A minibinder against a Flavobacteriaceae nicotinate-nucleotide adenylyltransferase

The binder covered a surface made largely of loops, with exposed aromatic rings and prolines among lysines and polar side chains, and it reached onto a neighboring helix. This surface belonged to a probable nicotinate-nucleotide adenylyltransferase from a Flavobacteriaceae bacterium. All structures and binding changes described here were predicted by a model, and none was measured.

Target sequence: MQKIGLFFGTFDPIHKGHLELINFFIKNSDLEFIWLILTPQSPFKKKTEIQSSSSRLELISIALEGNSKVKINTIEFELPKPNYTFLTLRELKKQYPDNKFILLLGADNIVNFQNWKAYNEILENHELYIYPRKISGPIPNYFINHPKIYWMNAPLIDASSTDIRNKIKNKKSIRNLVPENVCYSILEKKLYI

Starting binder, a helical protein of 89 residues: MDEREVDELKERIREEYEKDPENRKIVKRLARLMRLYVRAKERYKRGDRGALRRMEEYRQQIGKILGNLQFGAEDFVDELDRELIKMRQ

In silico complex, binder last:
Amino acid sequence: MQKIGLFFGTFDPIHKGHLELINFFIKNSDLEFIWLILTPQSPFKKKTEIQSSSSRLELISIALEGNSKVKINTIEFELPKPNYTFLTLRELKKQYPDNKFILLLGADNIVNFQNWKAYNEILENHELYIYPRKISGPIPNYFINHPKIYWMNAPLIDASSTDIRNKIKNKKSIRNLVPENVCYSILEKKLYI
Amino acid sequence: MDEREVDELKERIREEYEKDPENRKIVKRLARLMRLYVRAKERYKRGDRGALRRMEEYRQQIGKILGNLQFGAEDFVDELDRELIKMRQ
Repeated sequence: MQKIGLFFGTFDPIHKGHLELINFFIKNSDLEFIWLILTPQSPFKKKTEIQSSSSRLELISIALEGNSKVKINTIEFELPKPNYTFLTLRELKKQYPDNKFILLLGADNIVNFQNWKAYNEILENHELYIYPRKISGPIPNYFINHPKIYWMNAPLIDASSTDIRNKIKNKKSIRNLVPENVCYSILEKKLYI
Repeated sequence: MDEREVDELKERIREEYEKDPENRKIVKRLARLMRLYVRAKERYKRGDRGALRRMEEYRQQIGKILGNLQFGAEDFVDELDRELIKMRQ
């Protein structure tokens, strides 16, 4: 069974922090592939902040530049809203029964994981690989020693798509926050202004 | 965020999420908490020192609800946290 790491996100835009984590998992884990599961735009974003899915997909494609270990997957666009992760995982297992799916989560997600719908089902069927993030509260004791949860020695990433979008609106440079080809594409297509 | 923006947020979430009856409760609870948060913000601006603590409490309750919505609300939460950090200064 091939082990596939699932990296969920809006990637709006994809940035060096995402790529650094992706490269870490490729180099330092048992994952054969990483699938970026593109999350549909959330109703929590203001309409003036919404970027098309095709723009996000294009930036991801540019950023990955033929990396054969990383694939984009848009399955959540075919699923009912809200996109609950346990339903996405069920559908992935249905479509790809010969793959083992491992959920890649930031520490900030694990803090509230017990509030996720059907979190027990997720843990029954999937391992979780946790990368460090700044957290706003304690990690529940139940998860700290859980046999399905693995704590990765990945770098602490302090980059965010929100900061990048704000810098673009304020006409500040994002050159060091995204790959150069992504930066050029954002500027050429006037995204996030 | 002001109260009109809370109404717009509620409507966007309602249009996308209320097909499932369980989501109706989540939308109502979230909208109520956001309105309380905004009203506490206005009181804090007018000198009510206790309002900041209430905003922080409402933010924590919002975070519990948004854990149920998983990856869809990350930027929204970041906006609230940045606002609270700024107000503590």

In the starting complex, binder residues L9, I13, L30, L66, L69, A73 and F76 surrounded target F44. The binder's Q70 and F71, in the loop between its third and fourth helices, lay against target W116. Salt bridges joined binder E5 to target K46, binder D75 to target K45 and R165, and binder R82 to target D163. Each mutant carried one or more swaps in the binder and was compared with the parent sequence, meaning the best design up to that point.

The first swap, N68W, was predicted to be harmless but no improvement. The asparagine, on the third helix, had only grazed target Y84 and N115. Tryptophan rested against target K117, and binder Q70 gained a hydrogen bond to that lysine's backbone. These additions apparently counted for little, and the swap was not kept.

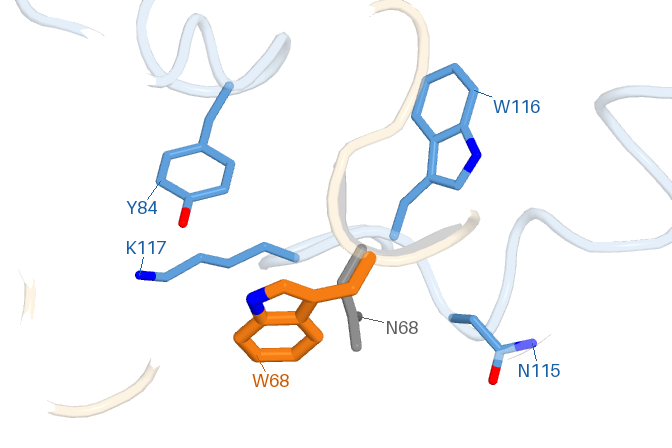
N68W near target Y84, N115, W116 and K117, with the old side chain in gray, the new one in orange and target residues in blue. These views use one predicted model apiece and draw its polar contacts as dashes; a bond that most other predictions lack is treated as absent in the text.

The mutant with Y17Q and L66A was a far poorer predicted binder. Y17, on the first helix, had lain against target P43 and P82, and L66, on the third, against target F44. The mutant could not be placed reliably, so its contacts were unknown. Both swaps removed nonpolar surface, a plausible cause, but their effects could not be separated.

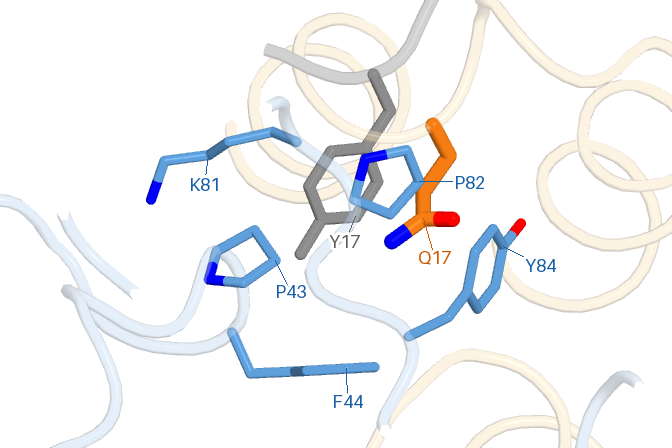
Y17Q with target P43, F44, K81, P82 and Y84.

Combining N23H with F76H was expected to reduce affinity sharply. N23, on the second helix, had hydrogen-bonded to target Y84, while F76, on the fourth, had helped enclose target F44. Again there was no trustworthy complex to inspect. A polar histidine may have suited the greasy surroundings of F44 badly, though either swap could have been responsible.

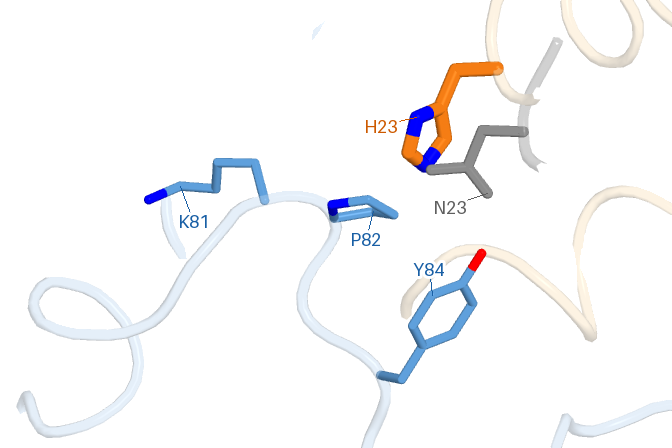
N23H with target K81, P82 and Y84.

L9M together with G67A was predicted to be helpful. Methionine kept the first helix in contact with target F44, as leucine had. On the third helix, glycine had only skimmed target N115 and W116, whereas alanine's methyl group settled against target N112 and N115. Alanine also favors a helix more than glycine does, but neither swap was tested alone. This mutant became the parent sequence.

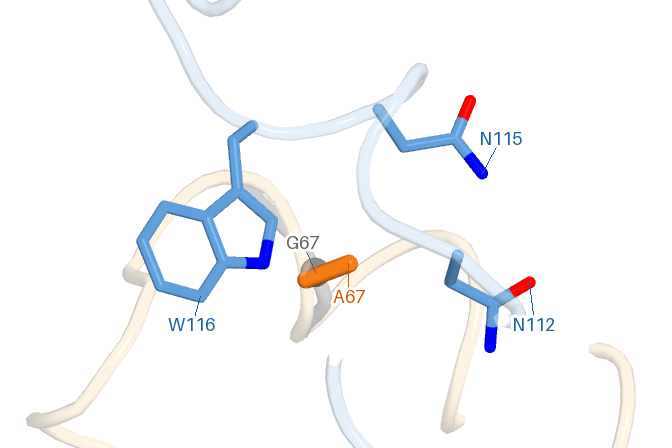
G67A with target N112, N115 and W116.

A mutant carrying E22A, A67N, E74Q and D78H was expected to be a weaker binder. Some changes looked attractive: the new N67 hydrogen-bonded to target N112, and Q74 replaced a like-charge approach to target D108 with a hydrogen bond to target N109. However, H78 lost the aspartate's hydrogen bonds to target S160 and T162, A22 gave up a faint contact with target K117, and binder Q70 lost its bond to the backbone of target T85. The losses may have outweighed the gains, and the set was dropped.

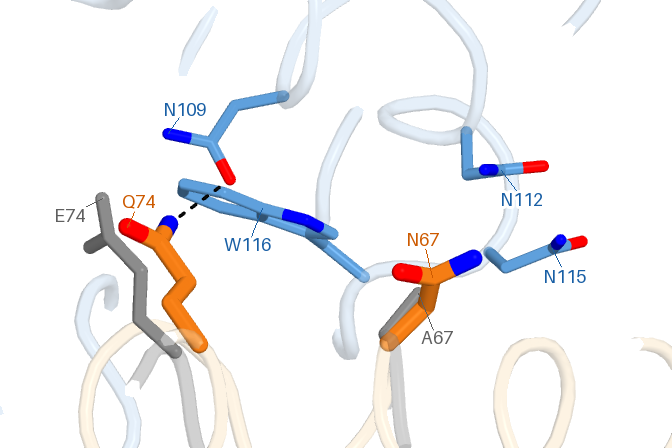
A67N and E74Q with target N109, N112, N115 and W116.

Pairing A67V with D75Y was predicted to be very harmful. D75, on the fourth helix, had formed salt bridges with target K45 and R165 and a hydrogen bond to target T10. Tyrosine could not supply that charge, and branched valine may have crowded the place alanine filled beside target N112 and N115. With no dependable model of the complex, both explanations remained guesses.

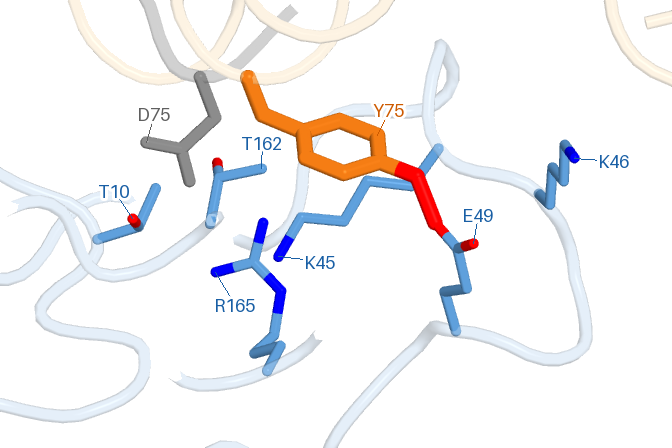
D75Y with target T10, K45, K46, E49, T162 and R165.

L66Q left predicted affinity about unchanged. Glutamine gave up the leucine's contact with target F44, while binder D20 gained a hydrogen bond to target Y84 and binder E22 a salt bridge to target K117. The leucine thus seemed dispensable, which cast suspicion on Y17Q in the earlier pair, although alanine and glutamine need not behave alike. The parent sequence kept L66.

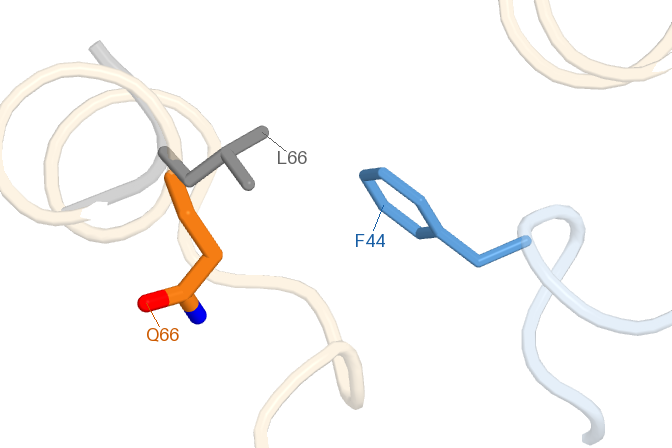
L66Q beside target F44.

The combination of E16M, Q70E, F76L and D78E was expected to enhance affinity greatly. On the first helix, methionine kept the glutamate's contacts with target P43 and K81 and also reached target P82. Binder E70 retained hydrogen bonds to target T85, L76 still touched target F44, and E78 still bonded to target S160 and T162. Elsewhere, binder F71 left target F8 and L105 and met target T39, and binder N68 gained hydrogen bonds to target K117 and the backbone of target N115. This comparison could not apportion the credit, and all four swaps entered the parent sequence.

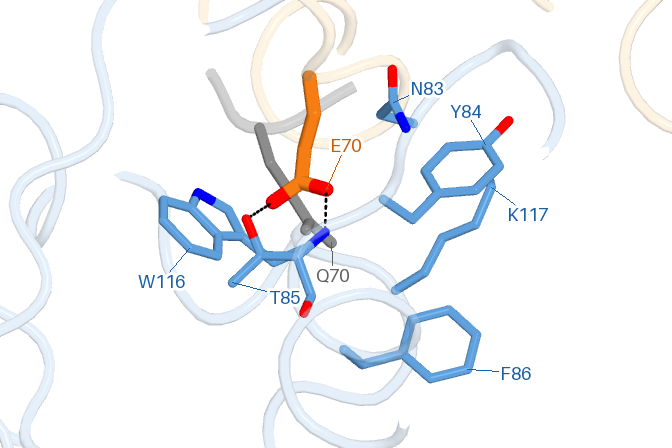
Q70E with target N83, Y84, T85, F86, W116 and K117.

R14S gave a much poorer predicted binder. Neither arginine nor serine at this first-helix position made lasting contact with the target, so direct contacts did not explain the result. Binder Y17 lost touch with target F44, and binder R12 lost a bond to that residue's backbone, which hinted at an indirect effect on how the helix sat. R14 was retained.

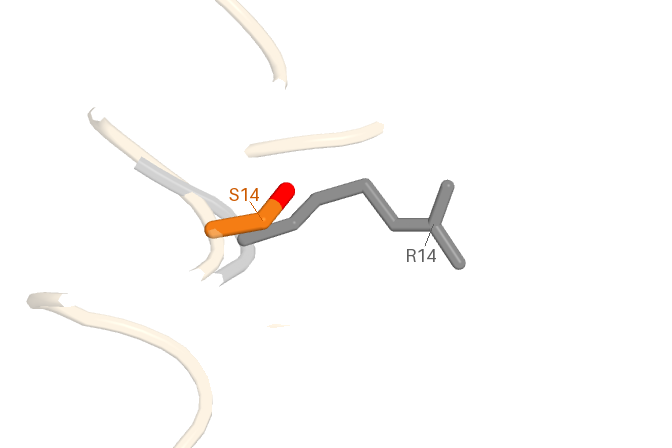
R14S, with no target residue close enough to be drawn.

The E5P swap was predicted to be strongly harmful. Glutamate had lain along target K46 and formed a salt bridge with it, and proline did neither. Proline also lacks the backbone hydrogen that helices use for bonding, so it may have disturbed the first helix. Consistent with this, binder M16 parted from target K81 and binder Y17 from target F44.

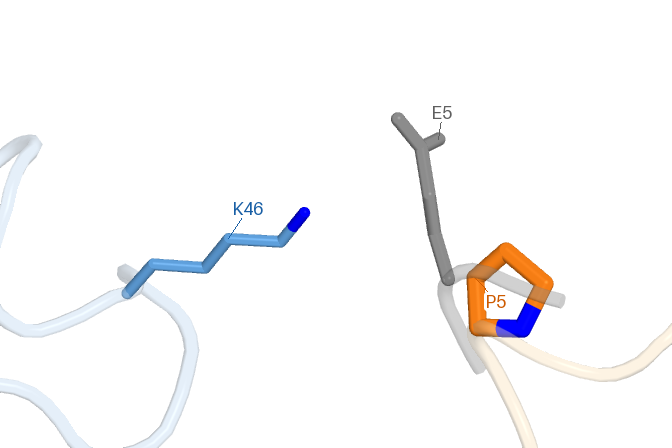
E5P beside target K46.

With M16E, which restored the starting residue, the design was expected to be a far weaker binder. Glutamate formed a salt bridge with target K81 and still touched target P43, but it lost the methionine's contact with target P82. Binder F71 also drew away from target P40 and K81. This single swap suggested that M16 had contributed to the earlier gain, and that nonpolar cover over the prolines was worth more than a charge pair.

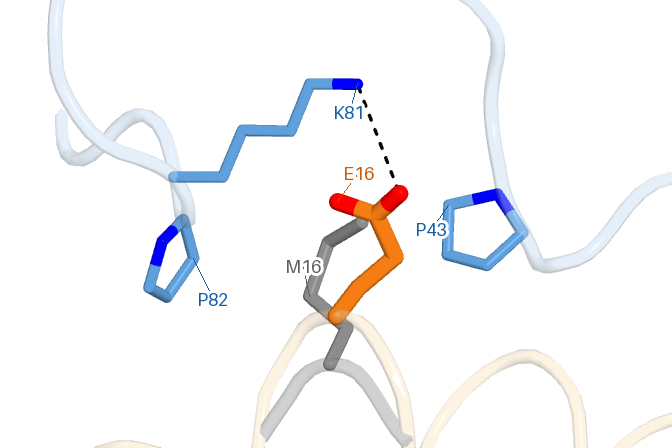
M16E with target P43, K81 and P82.

F71Y was expected to reduce affinity by a large margin. In the parent sequence, this loop phenylalanine nestled between target T39 to P43 on one side and target K81 to N83 on the other. Tyrosine held no consistent contact with the target. Its only addition was a hydroxyl, so the site probably lacked either room or a hydrogen-bonding partner for that group.

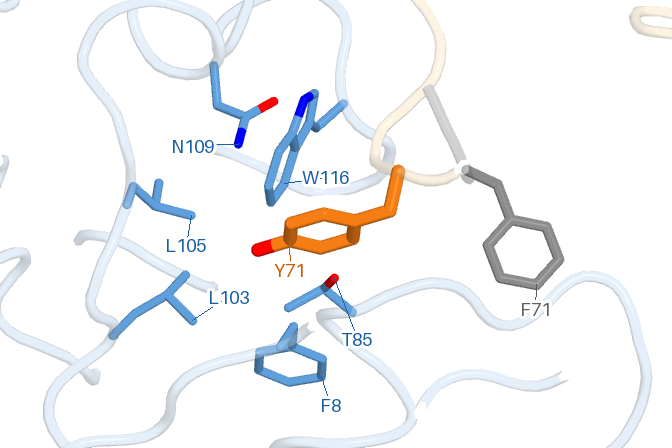
F71Y, with the old binder laid onto the new pose, and target F8, T85, L103, L105, N109 and W116.

The mutant bearing E5D, R12Q, I13V and K64R was a far poorer predicted binder. Its first-helix changes looked mild: D5 kept the salt bridge to target K46, Q12 still bonded to the backbone of target P43 and K45, and V13 still touched target P43 and F44. Yet the shorter D5 no longer lay along target K46, Q12 lost a backbone bond to target F44, and R64, on the third helix, lost the lysine's contact with target N115. Small losses may have accumulated, with no single swap clearly to blame.

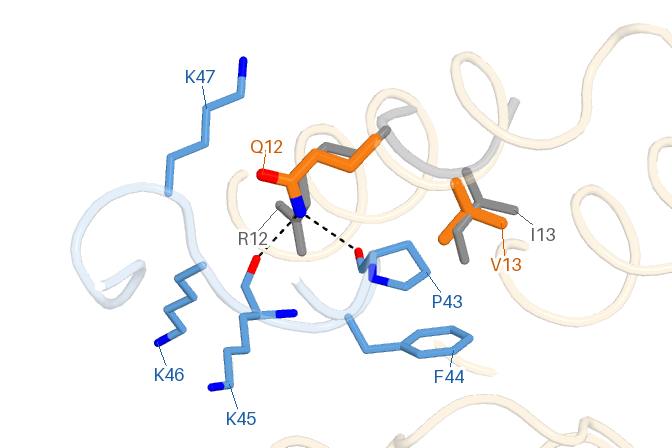
R12Q and I13V with target P43, F44, K45, K46 and K47.

A31M was expected to enhance affinity. Neither residue at this second-helix position had a regular contact with the target. Binder E79 gained a salt bridge to target K46, while binder R12 lost its bond to the backbone of target F44. Methionine might have adjusted the fit between the binder's own helices, but the contacts did not establish a cause. The swap was carried into the parent sequence.

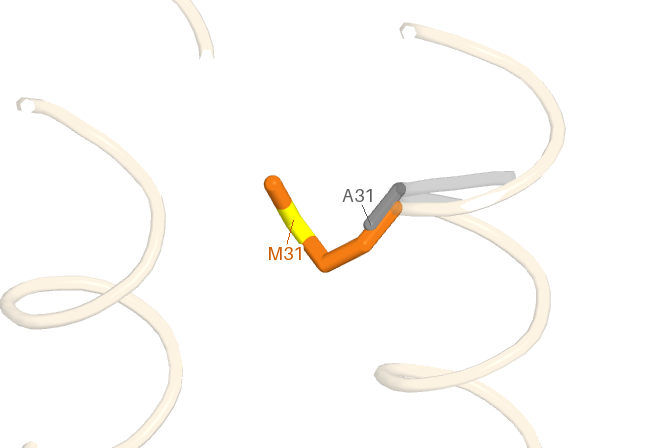
A31M, with no target residue near enough to be shown.

The R82P mutant was expected to be a much weaker binder. By this stage the arginine only brushed target T162, D163 and N166, and proline lost even that. The whole binder shifted, loosening binder E5 from target K46 and binder Y17 from target F44. Distortion of the fourth helix seemed a likelier cause than the loss of such light contacts.

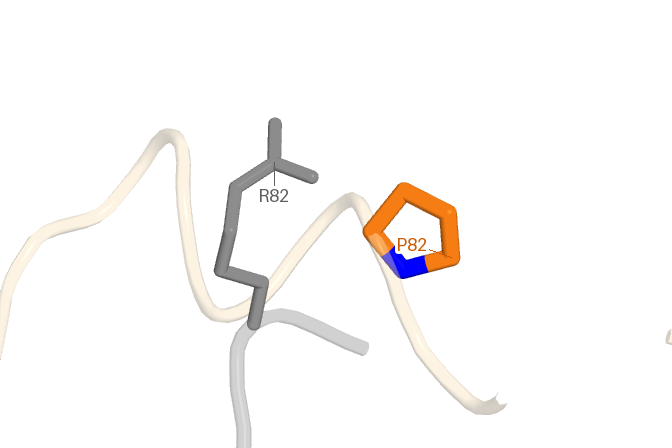
R82P, with the old binder laid onto the new pose and no target residue close enough to be drawn.

Together, R12Q, I13L, E70W and R82S were predicted to be highly harmful. E70 had lain against target Y84 and W116 and hydrogen-bonded to target T85, whereas tryptophan moved to target F44 and P82 without those bonds. Q12 lost the arginine's bond to the backbone of target K45, L13 stayed on target F44 and added P43, and S82 did not engage the target. Losing the polar anchor at T85 was one plausible cause among several.

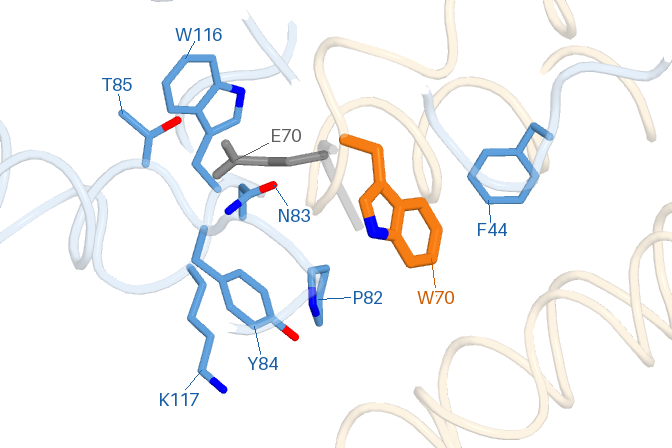
E70W with target F44, P82, N83, Y84, T85, W116 and K117.

L69D was expected to reduce affinity severely. Leucine, at the end of the third helix, had touched target F44, but aspartate lay against target W116 instead. Binder M16 also lost target P82, and binder N68 its bond to target K117. A charged group was probably a poor fit in the nonpolar cluster around F44, and L69 stayed.

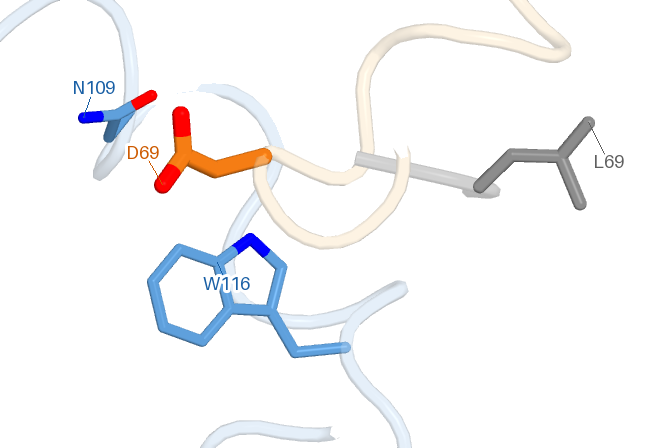
L69D, with the old binder laid onto the new pose, and target N109 and W116.

The best design overall carried L9M, E16M, A31M, G67A, Q70E, F76L and D78E. It was a far better predicted binder than the starting design, and its interface was modelled with confidence.

Final sequence: MDEREVDEMKERIREMYEKDPENRKIVKRLMRLMRLYVRAKERYKRGDRGALRRMEEYRQQIGKILANLEFGAEDLVEELDRELIKMRQ

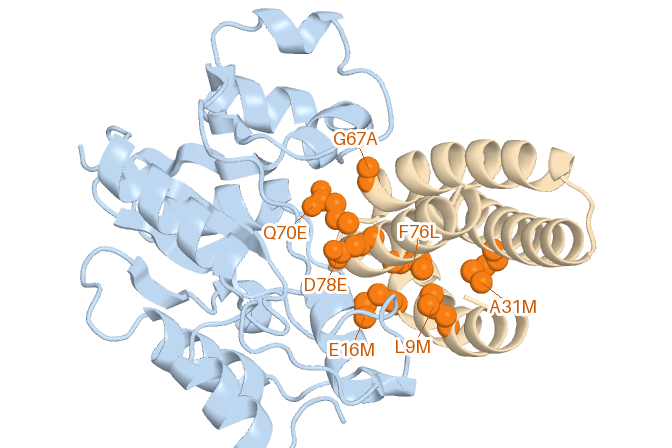
The whole final complex, with the target in pale blue, the binder in pale orange and side chains that differ from the start as orange spheres.

The predictions favored a nonpolar enclosure for target F44, supplied by binder M9, I13, Y17, L66, L69, A73 and L76. Position 66 tolerated glutamine, but position 69 did not tolerate aspartate. Beside this cluster, methionine was preferred to glutamate at binder position 16, over target P43, K81 and P82, and phenylalanine to tyrosine at position 71, between the target loops.

Around that center, the favored design placed acidic binder side chains at positions 5 and 79 for target K46, 75 for target K45 and R165, 70 for target T85, and 78 for target S160 and T162. Binder R12 and N68 added hydrogen bonds, and a small alanine at 67 sat against target N112, although these roles rested mostly on contacts and combined swaps. Away from the interface, the predictions preferred R14 and M31 in the binder, for reasons that remained unclear. They argued against prolines in the contacting helices, extra polarity at position 71, and trading nonpolar contact at position 16 for a salt bridge.